The surface this nanobody covers is made mostly of loops, with a little strand and helix, and mixes leucines and phenylalanines with small polar side chains. It belongs to the probable leucine-rich repeat receptor-like serine/threonine-protein kinase At3g14840, from rosid plants.

The target segment: MTALTSLSIATNSFSGPIPKELGNLKELTMLAFGSNNFSGTLPPELGNLVKLKELYMDSCRFSGEIPSTFAKLTNMQLL

The starting nanobody: QVQLQESGGGLVQAGGSLRLSCAVSGISVKDNILYWYRQAPGKQRELVAIILEGGITMYADSAKGRFTISRDNTKNTVYLQMDNLKPEDTAVYYCNAERRRVHYWGQGTQVTVSS

Predicted structure:
């Protein structure tokens, strides 16, 4: 069985909210979506990515607070 | 070996539709990341759409609401349905598969949208 461990869509022209379904990718260790036009709040479902080590979300248009569910991401560096 | 071959491009009037196909061999479209890129003359190649495991899709702002990426796992084929086409959509469209951080490219199919 192969499952996605790394996803980068950084430095593109994506917009709108981050899909909450990305929280289903439980094997992710790296997720990068910085340098895009993403907006809205970060989906709390990203807190389900308990193996996540690196999250890159700089240079976007997000608003609001980091979801409290991110407290579960004890190995994660927000970059 | 991994091979990707695009088809379905052509000339279409603004407001029209096209469906691009990408036949994939050597890797499964079900288990890997599939992308559509495009490159207009004189411009950098840009990512248009992505389909992930579990059927998660994401779209560039220019494509959102008009383009739909999909796949047929039994035919090992990825599609890009393009509706309400505009002259700005004129480009060579490439499919791309990523397995273990290695990208495999097709040769591209030309889409030309006349006003």
């Amino acid at each position: 069985m192969t499952a996605l461990t790394s996803l980068s869509i950084a430095t593109n022209s994506f917009s709108g909210p981050i899909p909450k379904e990305l929280g289903n990718l439980k094997e992710l260790t790296m997720l990068a979506f910085g340098s895009n036009n993403f907006s809205g709040t970060l989906p709390p479902e990203l807190g389900n990515l308990v193996k996540l080590k690196e999250l890159y979300m700089d240079s976007c248009r997000f608003s609001g607070e980091i979801p409290s569910t991110f407290a579960k991401l004890t190995n994660m560096q927000l970059l | 070996q991994v091979q990707l071959q695009e088809s379905g491009g052509g000339l279409v009037q603004a407001g029209g539709s096209l469906r691009l196909s990408c036949a994939v061999s050597g890797i499964s479209v079900k288990d890997n990341i599939l992308y559509w890129y495009r490159q207009a003359p004189g411009k950098q190649r840009e990512l248009v759409a992505i389909i992930l495991e579990g059927g998660i899709t994401m779209y560039a702002d220019s494509a959102k609401g008009r383009f739909t990426i999909s796949r047929d796992n039994t035919k090992n084929t990825v599609y890009l349905q393009m509706d309400n086409l505009k002259p700005e959509d004129t480009a060579v469209y490439y499919c791309n598969a990523e397995r273990r951080r290695v990208h495999y490219w097709g040769q591209g199919t030309q889409v030309t949208v006349s006003s």

Numbering runs sequentially along each chain, without an antibody scheme. All the structures and binding outcomes here come from computation, and none has been measured.

At the start, the binder's CDR2 lies across target residues including L4, L7, I9, F14, L22 and L25. CDR1 reaches target L4, while the framework meets the target loop from N12 to S15. Each candidate is made from the best design so far, and every mutation is in the binder.

What happens with two aromatics in CDR2, E53F and I56W? E53 hydrogen-bonds to the backbone of target L4 and rests against L4 and L25, while I56 contacts target E21, L22 and L25. Predicted binding is greatly reduced, and no reliable bound arrangement emerges. A lost hydrogen bond or excess bulk could be responsible, but the pair cannot separate them.

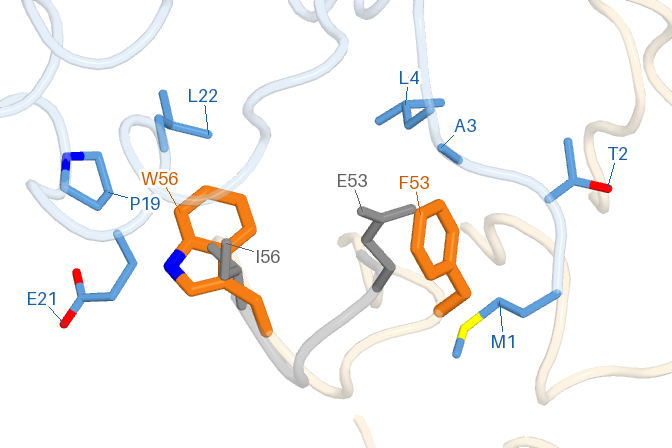
E53F and I56W near target L4, E21 and L22, with old side chains gray, new ones orange and target residues blue. These views use one predicted model apiece and draw its polar contacts as dashes; only those that persist from model to model count as bonds in the text.

How does the starting design respond to D31L with L52F? D31 in CDR1 only grazes target T2, and L52 in CDR2 sits against target L7. This candidate has sharply reduced predicted binding and cannot be placed on the target with confidence. The ring may be too large for the space beside L7, although D31L could also contribute.

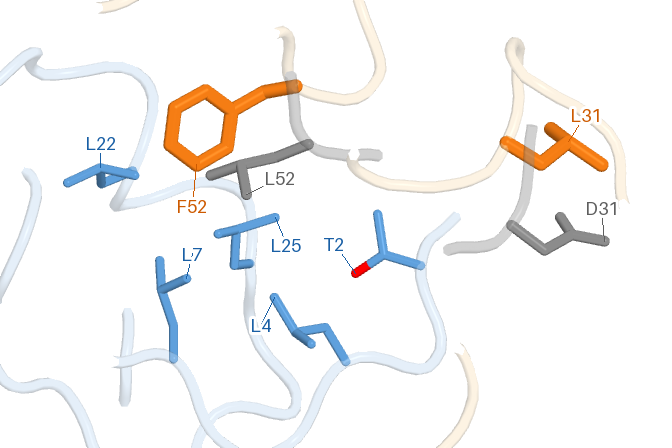
D31L and L52F with target T2, L4, L7, L22 and L25.

What about I33T together with Y59W? I33 in CDR1 leans on target L4, while Y59 in CDR2 brushes target F14 and S15. Again predicted binding is greatly reduced, with no dependable pose. Threonine's hydroxyl may be a poor neighbor for a leucine, or the tryptophan may be hard to accommodate.

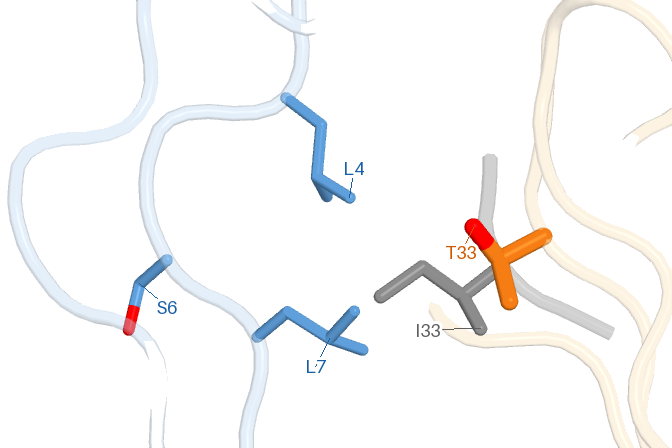
I33T beside target L4, S6 and L7.

Suppose the charges shift, through D31N and I56K: what follows? D31 lies at the fringe by target T2, and I56 touches the acidic target E21 as well as L22 and L25. Predicted binding is reduced by a wide margin, and the complex is uncertain. Lysine could in principle pair with E21, but its charge plausibly sits badly beside the leucines.

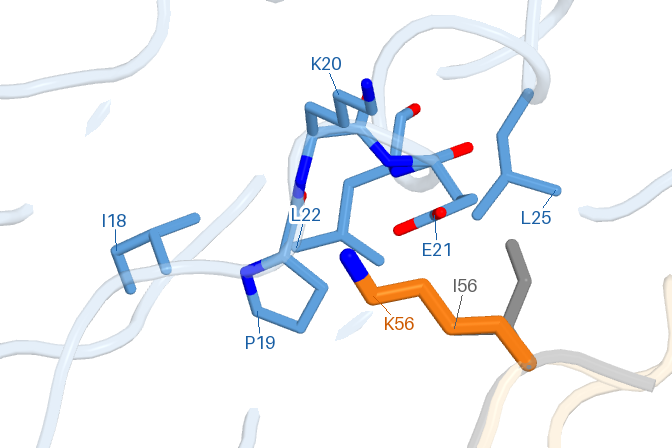
I56K laid onto the earlier design's pose, near target P19, E21, L22 and L25.

What does I56F do alone, keeping a hydrophobic side chain where isoleucine meets target E21, L22 and L25? It leaves predicted binding strongly reduced. There is no trustworthy pose to inspect, but this time the loss belongs to position 56, suggesting that shape matters here as well as hydrophobicity.

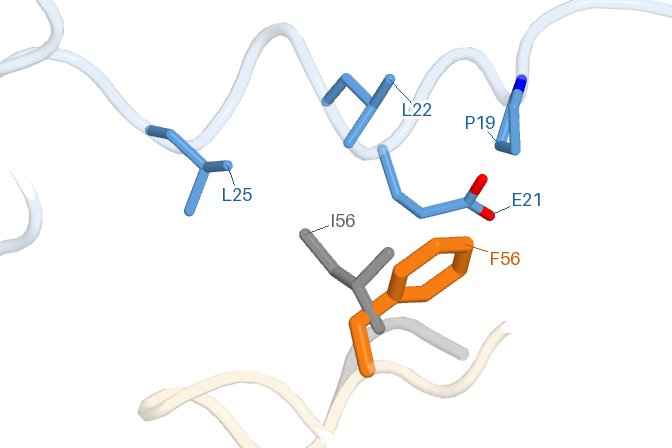
I56F with target P19, E21, L22 and L25.

How do the flexible side chains of I56M and Y59R fare? They replace the isoleucine against target E21, L22 and L25 and the tyrosine that skims target F14 and S15. Predicted binding is much reduced, and the binder's placement is unresolved. Methionine may lack the compact branching this site favors, though the arginine's share is unknown.

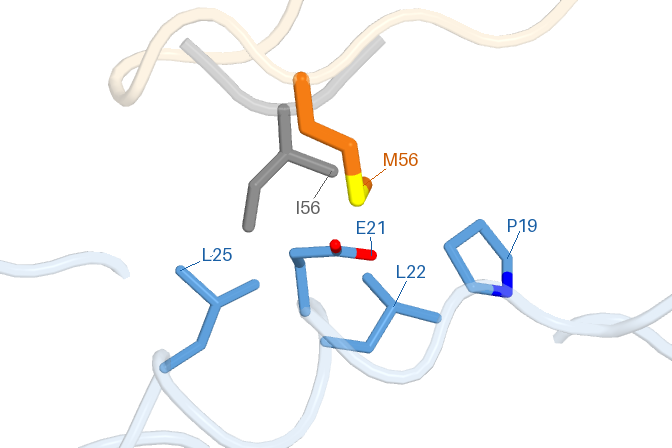
I56M near target P19, E21, L22 and L25.

What comes of I33V, which trims one carbon from the side chain touching target L4? Predicted binding is essentially unchanged, so the starting design stays. Valine still reaches L4, which probably explains the tolerance, and binder M58 picks up target F14.

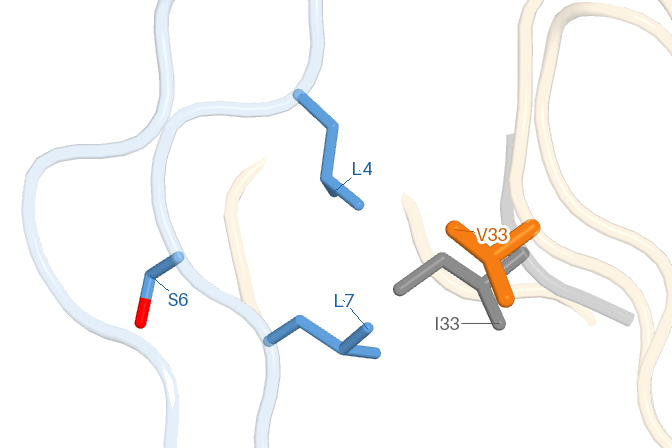
I33V beside target L4, S6 and L7.

And D31E, which lengthens the acid that just reaches target T2? Predicted binding stays about the same, and the mutation is not kept. Glutamate touches T2 as lightly as aspartate does, so the extra reach seems to find nothing useful.

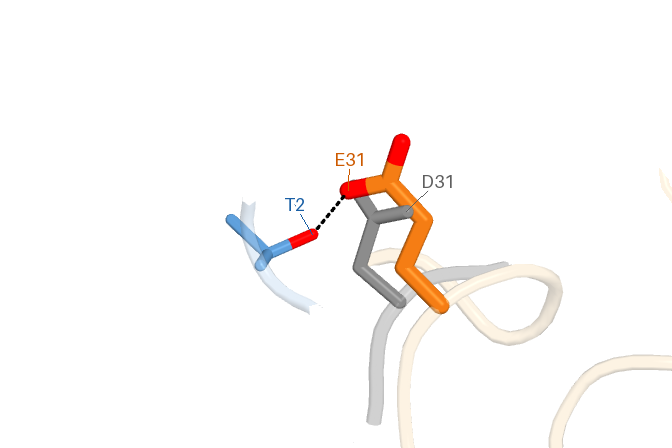
D31E next to target T2.

What do two leucines in CDR2, G54L and T57L, bring? G54 has no steady partner on the target, and T57 only grazes target P19. Predicted binding is improved, making this the best design so far. Binder L54 now lies against target T2 and N24, while L57 makes no lasting contact. Binder E53 trades target L25 for T2 and gains a hydrogen bond to the backbone of A3. At target S15, binder K64 adds a hydrogen bond and D61 loses some packing. L54 covering fresh surface is the likeliest explanation, but neither mutation is tested alone.

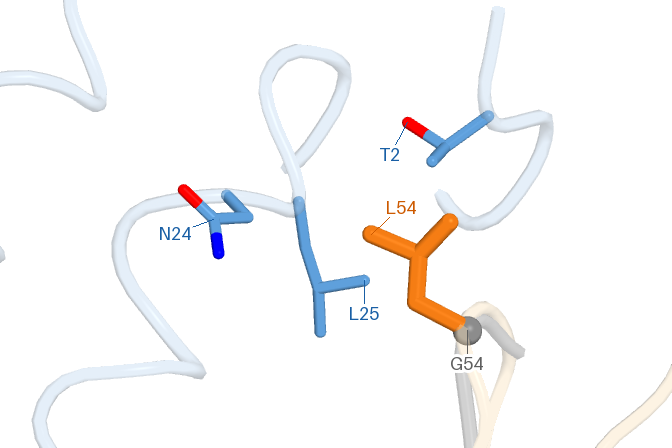
G54L with target T2, N24 and L25.

With those leucines carried forward, what is the effect of I50L and I56L, which change only the branching? I50 in CDR2 rests on target I9 and F14, and I56 on target E21, L22 and L25. Predicted binding is greatly reduced. L50 keeps its partners, but L56 exchanges target L25 for P19, and binder E53 loses its packing against A3 and its hydrogen bond to L4. The new branching may nudge CDR2 out of position.

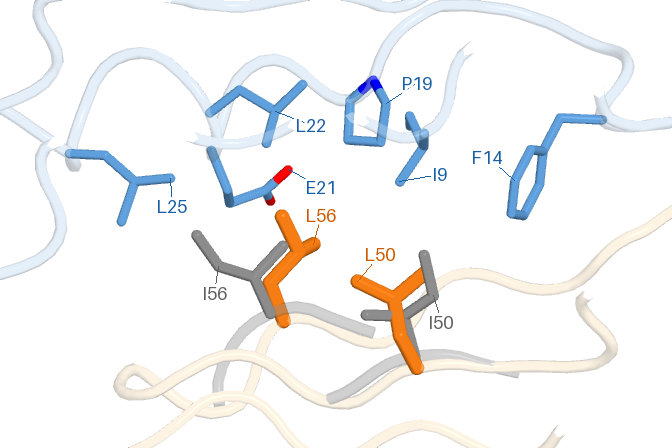
I50L and I56L among target I9, F14, P19, E21, L22 and L25.

What does I33V do now that L54 and L57 are present, with I33 still against target L4? This time predicted binding is improved, and valine is carried forward. It keeps the L4 contact, while binder R101 in CDR3 loses a hydrogen bond to target S6. These contacts do not explain the gain, but the same mutation can evidently fare differently in a different background.

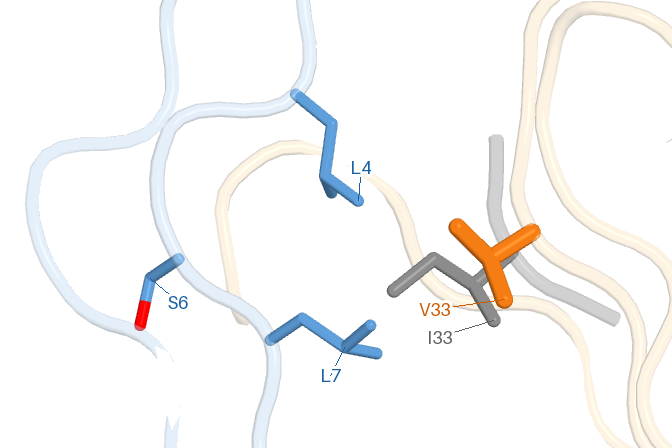
I33V with target L4, S6 and L7.

How does M58L play out, given that this CDR2 methionine touches target I9, P19 and F38? The result is reduced predicted binding. Leucine keeps P19 and finds F14 but gives up I9 and F38, probably because it lacks methionine's long, flexible reach.

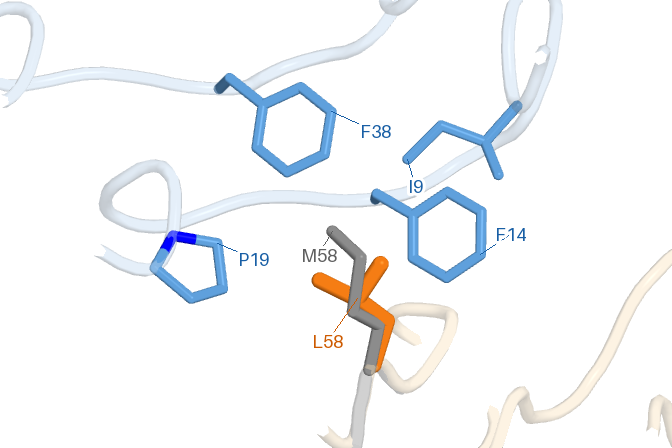
M58L among target I9, F14, P19 and F38.

What if one side chain grows as its neighbor shrinks, with I50F and M58V? I50 contacts target I9 and F14, and M58 shares I9 while reaching P19 and F38. Predicted binding is severely reduced, and no convincing pose remains. Volume apparently cannot simply be moved between these positions, though either mutation might do the damage alone.

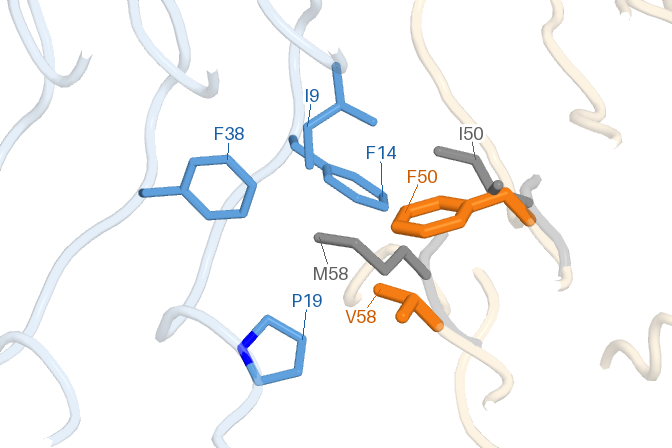
I50F and M58V with target I9, F14, P19 and F38.

Where does swapping side chains through V33L and L52V lead? V33 touches target L4, and L52 touches target L7. Predicted binding is reduced. Both contacts survive, and L33 also reaches L7, but binder I50 loses target F14 and E53 loses its hydrogen bonds to the backbone of target A3 and L4. The repacking seems to cost more elsewhere than it gains locally.

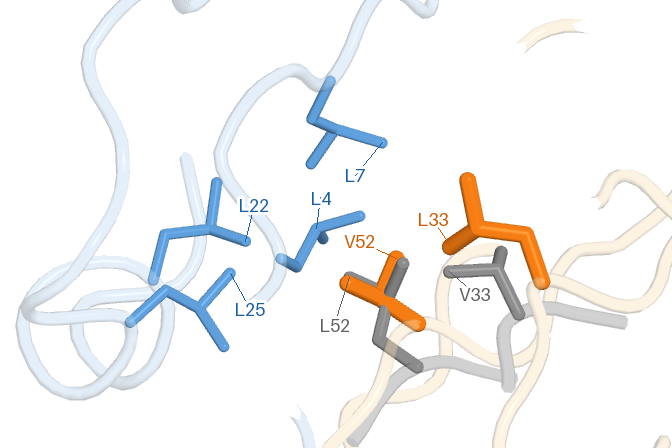
V33L and L52V near target L4, L7, L22 and L25.

What about I56V, which keeps the branch point but shortens the side chain spanning target E21, L22 and L25? With valine, predicted binding is reduced. It holds only E21, which suggests that isoleucine's extra carbon is needed to reach the leucines.

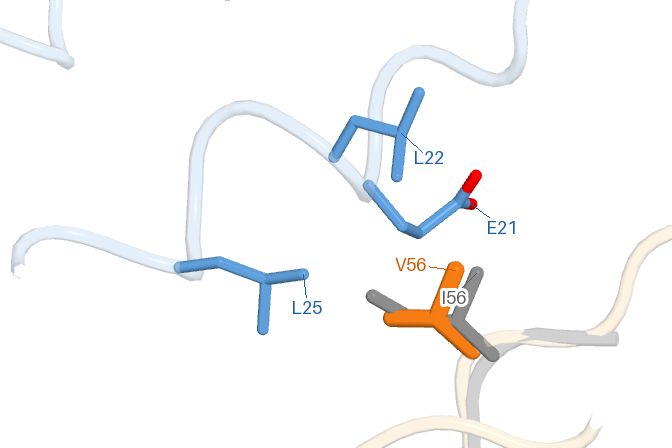
I56V beside target E21, L22 and L25.

What follows from L34N in CDR1 and G55D in CDR2, where neither old residue has a steady target contact? Predicted binding is improved, and both mutations join the best design so far. The new residues do not engage the target either, although binder M58 gains target F14. An indirect effect on loop shape is possible, but the contacts leave the cause unclear.

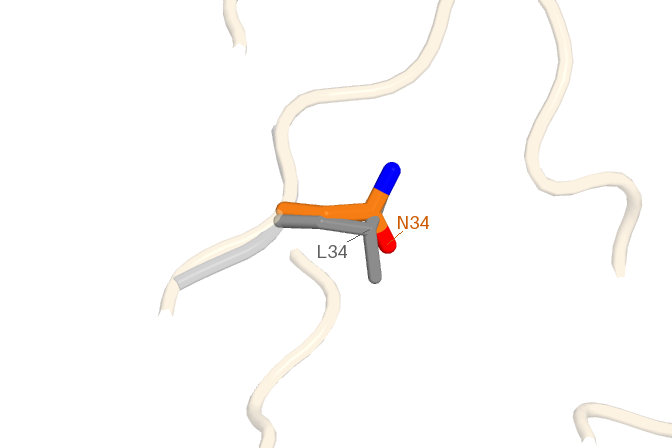
L34N, with no target residue close enough to be drawn.

How does the design take L52I with M58W? L52 meets target L7, and M58 now spans target I9, F14, P19 and F38. Predicted binding is greatly reduced. I52 keeps L7, and tryptophan adds L7 and L22 to all of methionine's partners, yet in the framework L47 loses target I9 and A60 loses F14. The large ring may wedge the framework away, though L52I could share the blame.

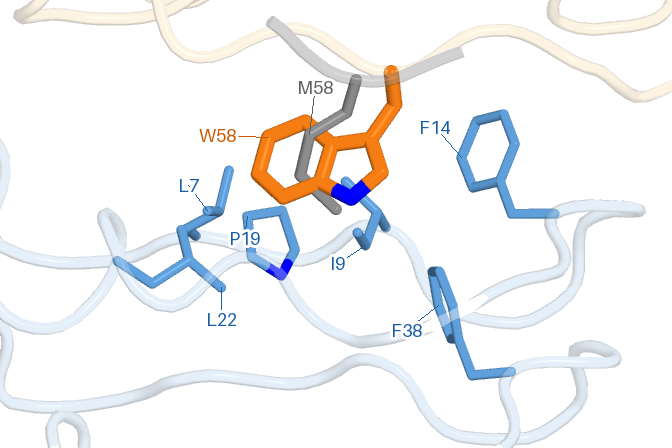
M58W among target L7, I9, F14, P19, L22 and F38.

What is the effect of S28I with R101G? S28 in CDR1 has no regular target contact, while R101 hydrogen-bonds to target T5. Predicted binding is practically unchanged, and the pair is not adopted. Neither new residue holds on to the target, so the arginine's hydrogen bond appears to matter little, perhaps because water can replace it.

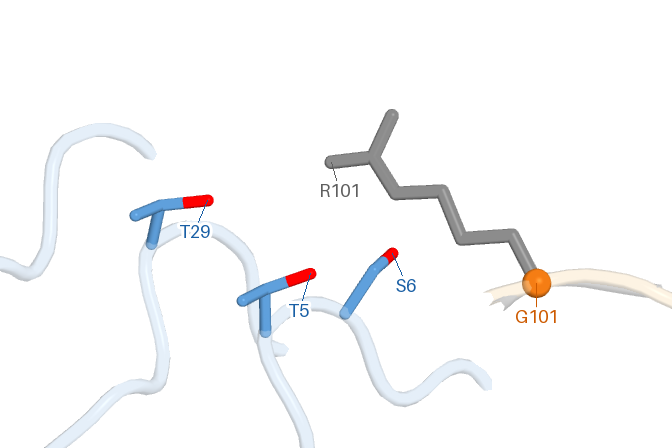
R101G near target T5, S6 and T29.

What does L52F do by itself, replacing the leucine against target L7? Predicted binding is sharply reduced. The ring keeps L7 and adds target L22, but binder L47 loses target I9. As with the M58W candidate, extra bulk may gain a local contact while disturbing the wider fit.

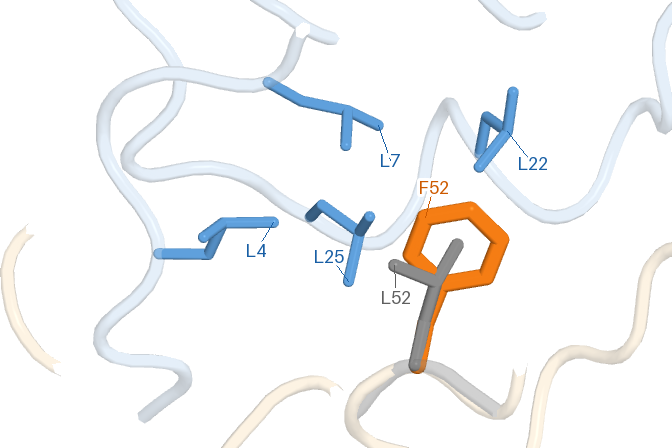
L52F with target L4, L7, L22 and L25.

The best design overall carries I33V, L34N, G54L, G55D and T57L. Its predicted binding is greatly improved over the start, and its interface is modelled with confidence.

Its sequence: QVQLQESGGGLVQAGGSLRLSCAVSGISVKDNVNYWYRQAPGKQRELVAIILELDILMYADSAKGRFTISRDNTKNTVYLQMDNLKPEDTAVYYCNAERRRVHYWGQGTQVTVSS

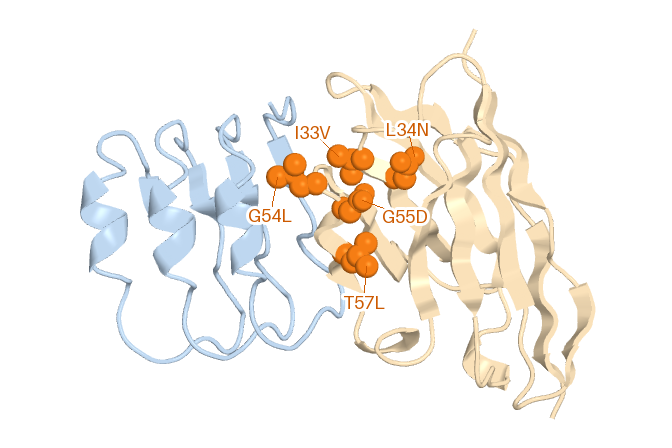
The whole final complex, with the target pale blue, the binder pale orange and side chains that differ from the start as orange spheres.

So what does this target want from a binder? The predictions favor a closely fitted, nonaromatic hydrophobic core in CDR2: I50 on target I9 and F14, L52 on L7, I56 across E21, L22 and L25, and a flexible M58 reaching I9, F14, P19 and F38. Every candidate that alters one of these binder positions has reduced predicted binding, and single mutations show the sensitivity at 52, 56 and 58.

Around that core, the predictions favor a small hydrophobic V33 against target L4, E53 hydrogen-bonding to the backbone of target A3 and L4, and L54 covering target T2, N24 and L25. Binder N34, D55 and L57 arrive in favorable pairs, without individual proof of value. The framework completes the modelled interface, though it is never varied: L47 and A60 lie against target F14, D61 hydrogen-bonds to S13 and S15, and K64 to S15. Binder positions 31 and 101 appear more forgiving. What the predictions disfavor is adding aromatic bulk or charge to the core, shortening or rebranching its side chains, and gaining local contacts at the expense of E53's hydrogen bonds or the framework's fit.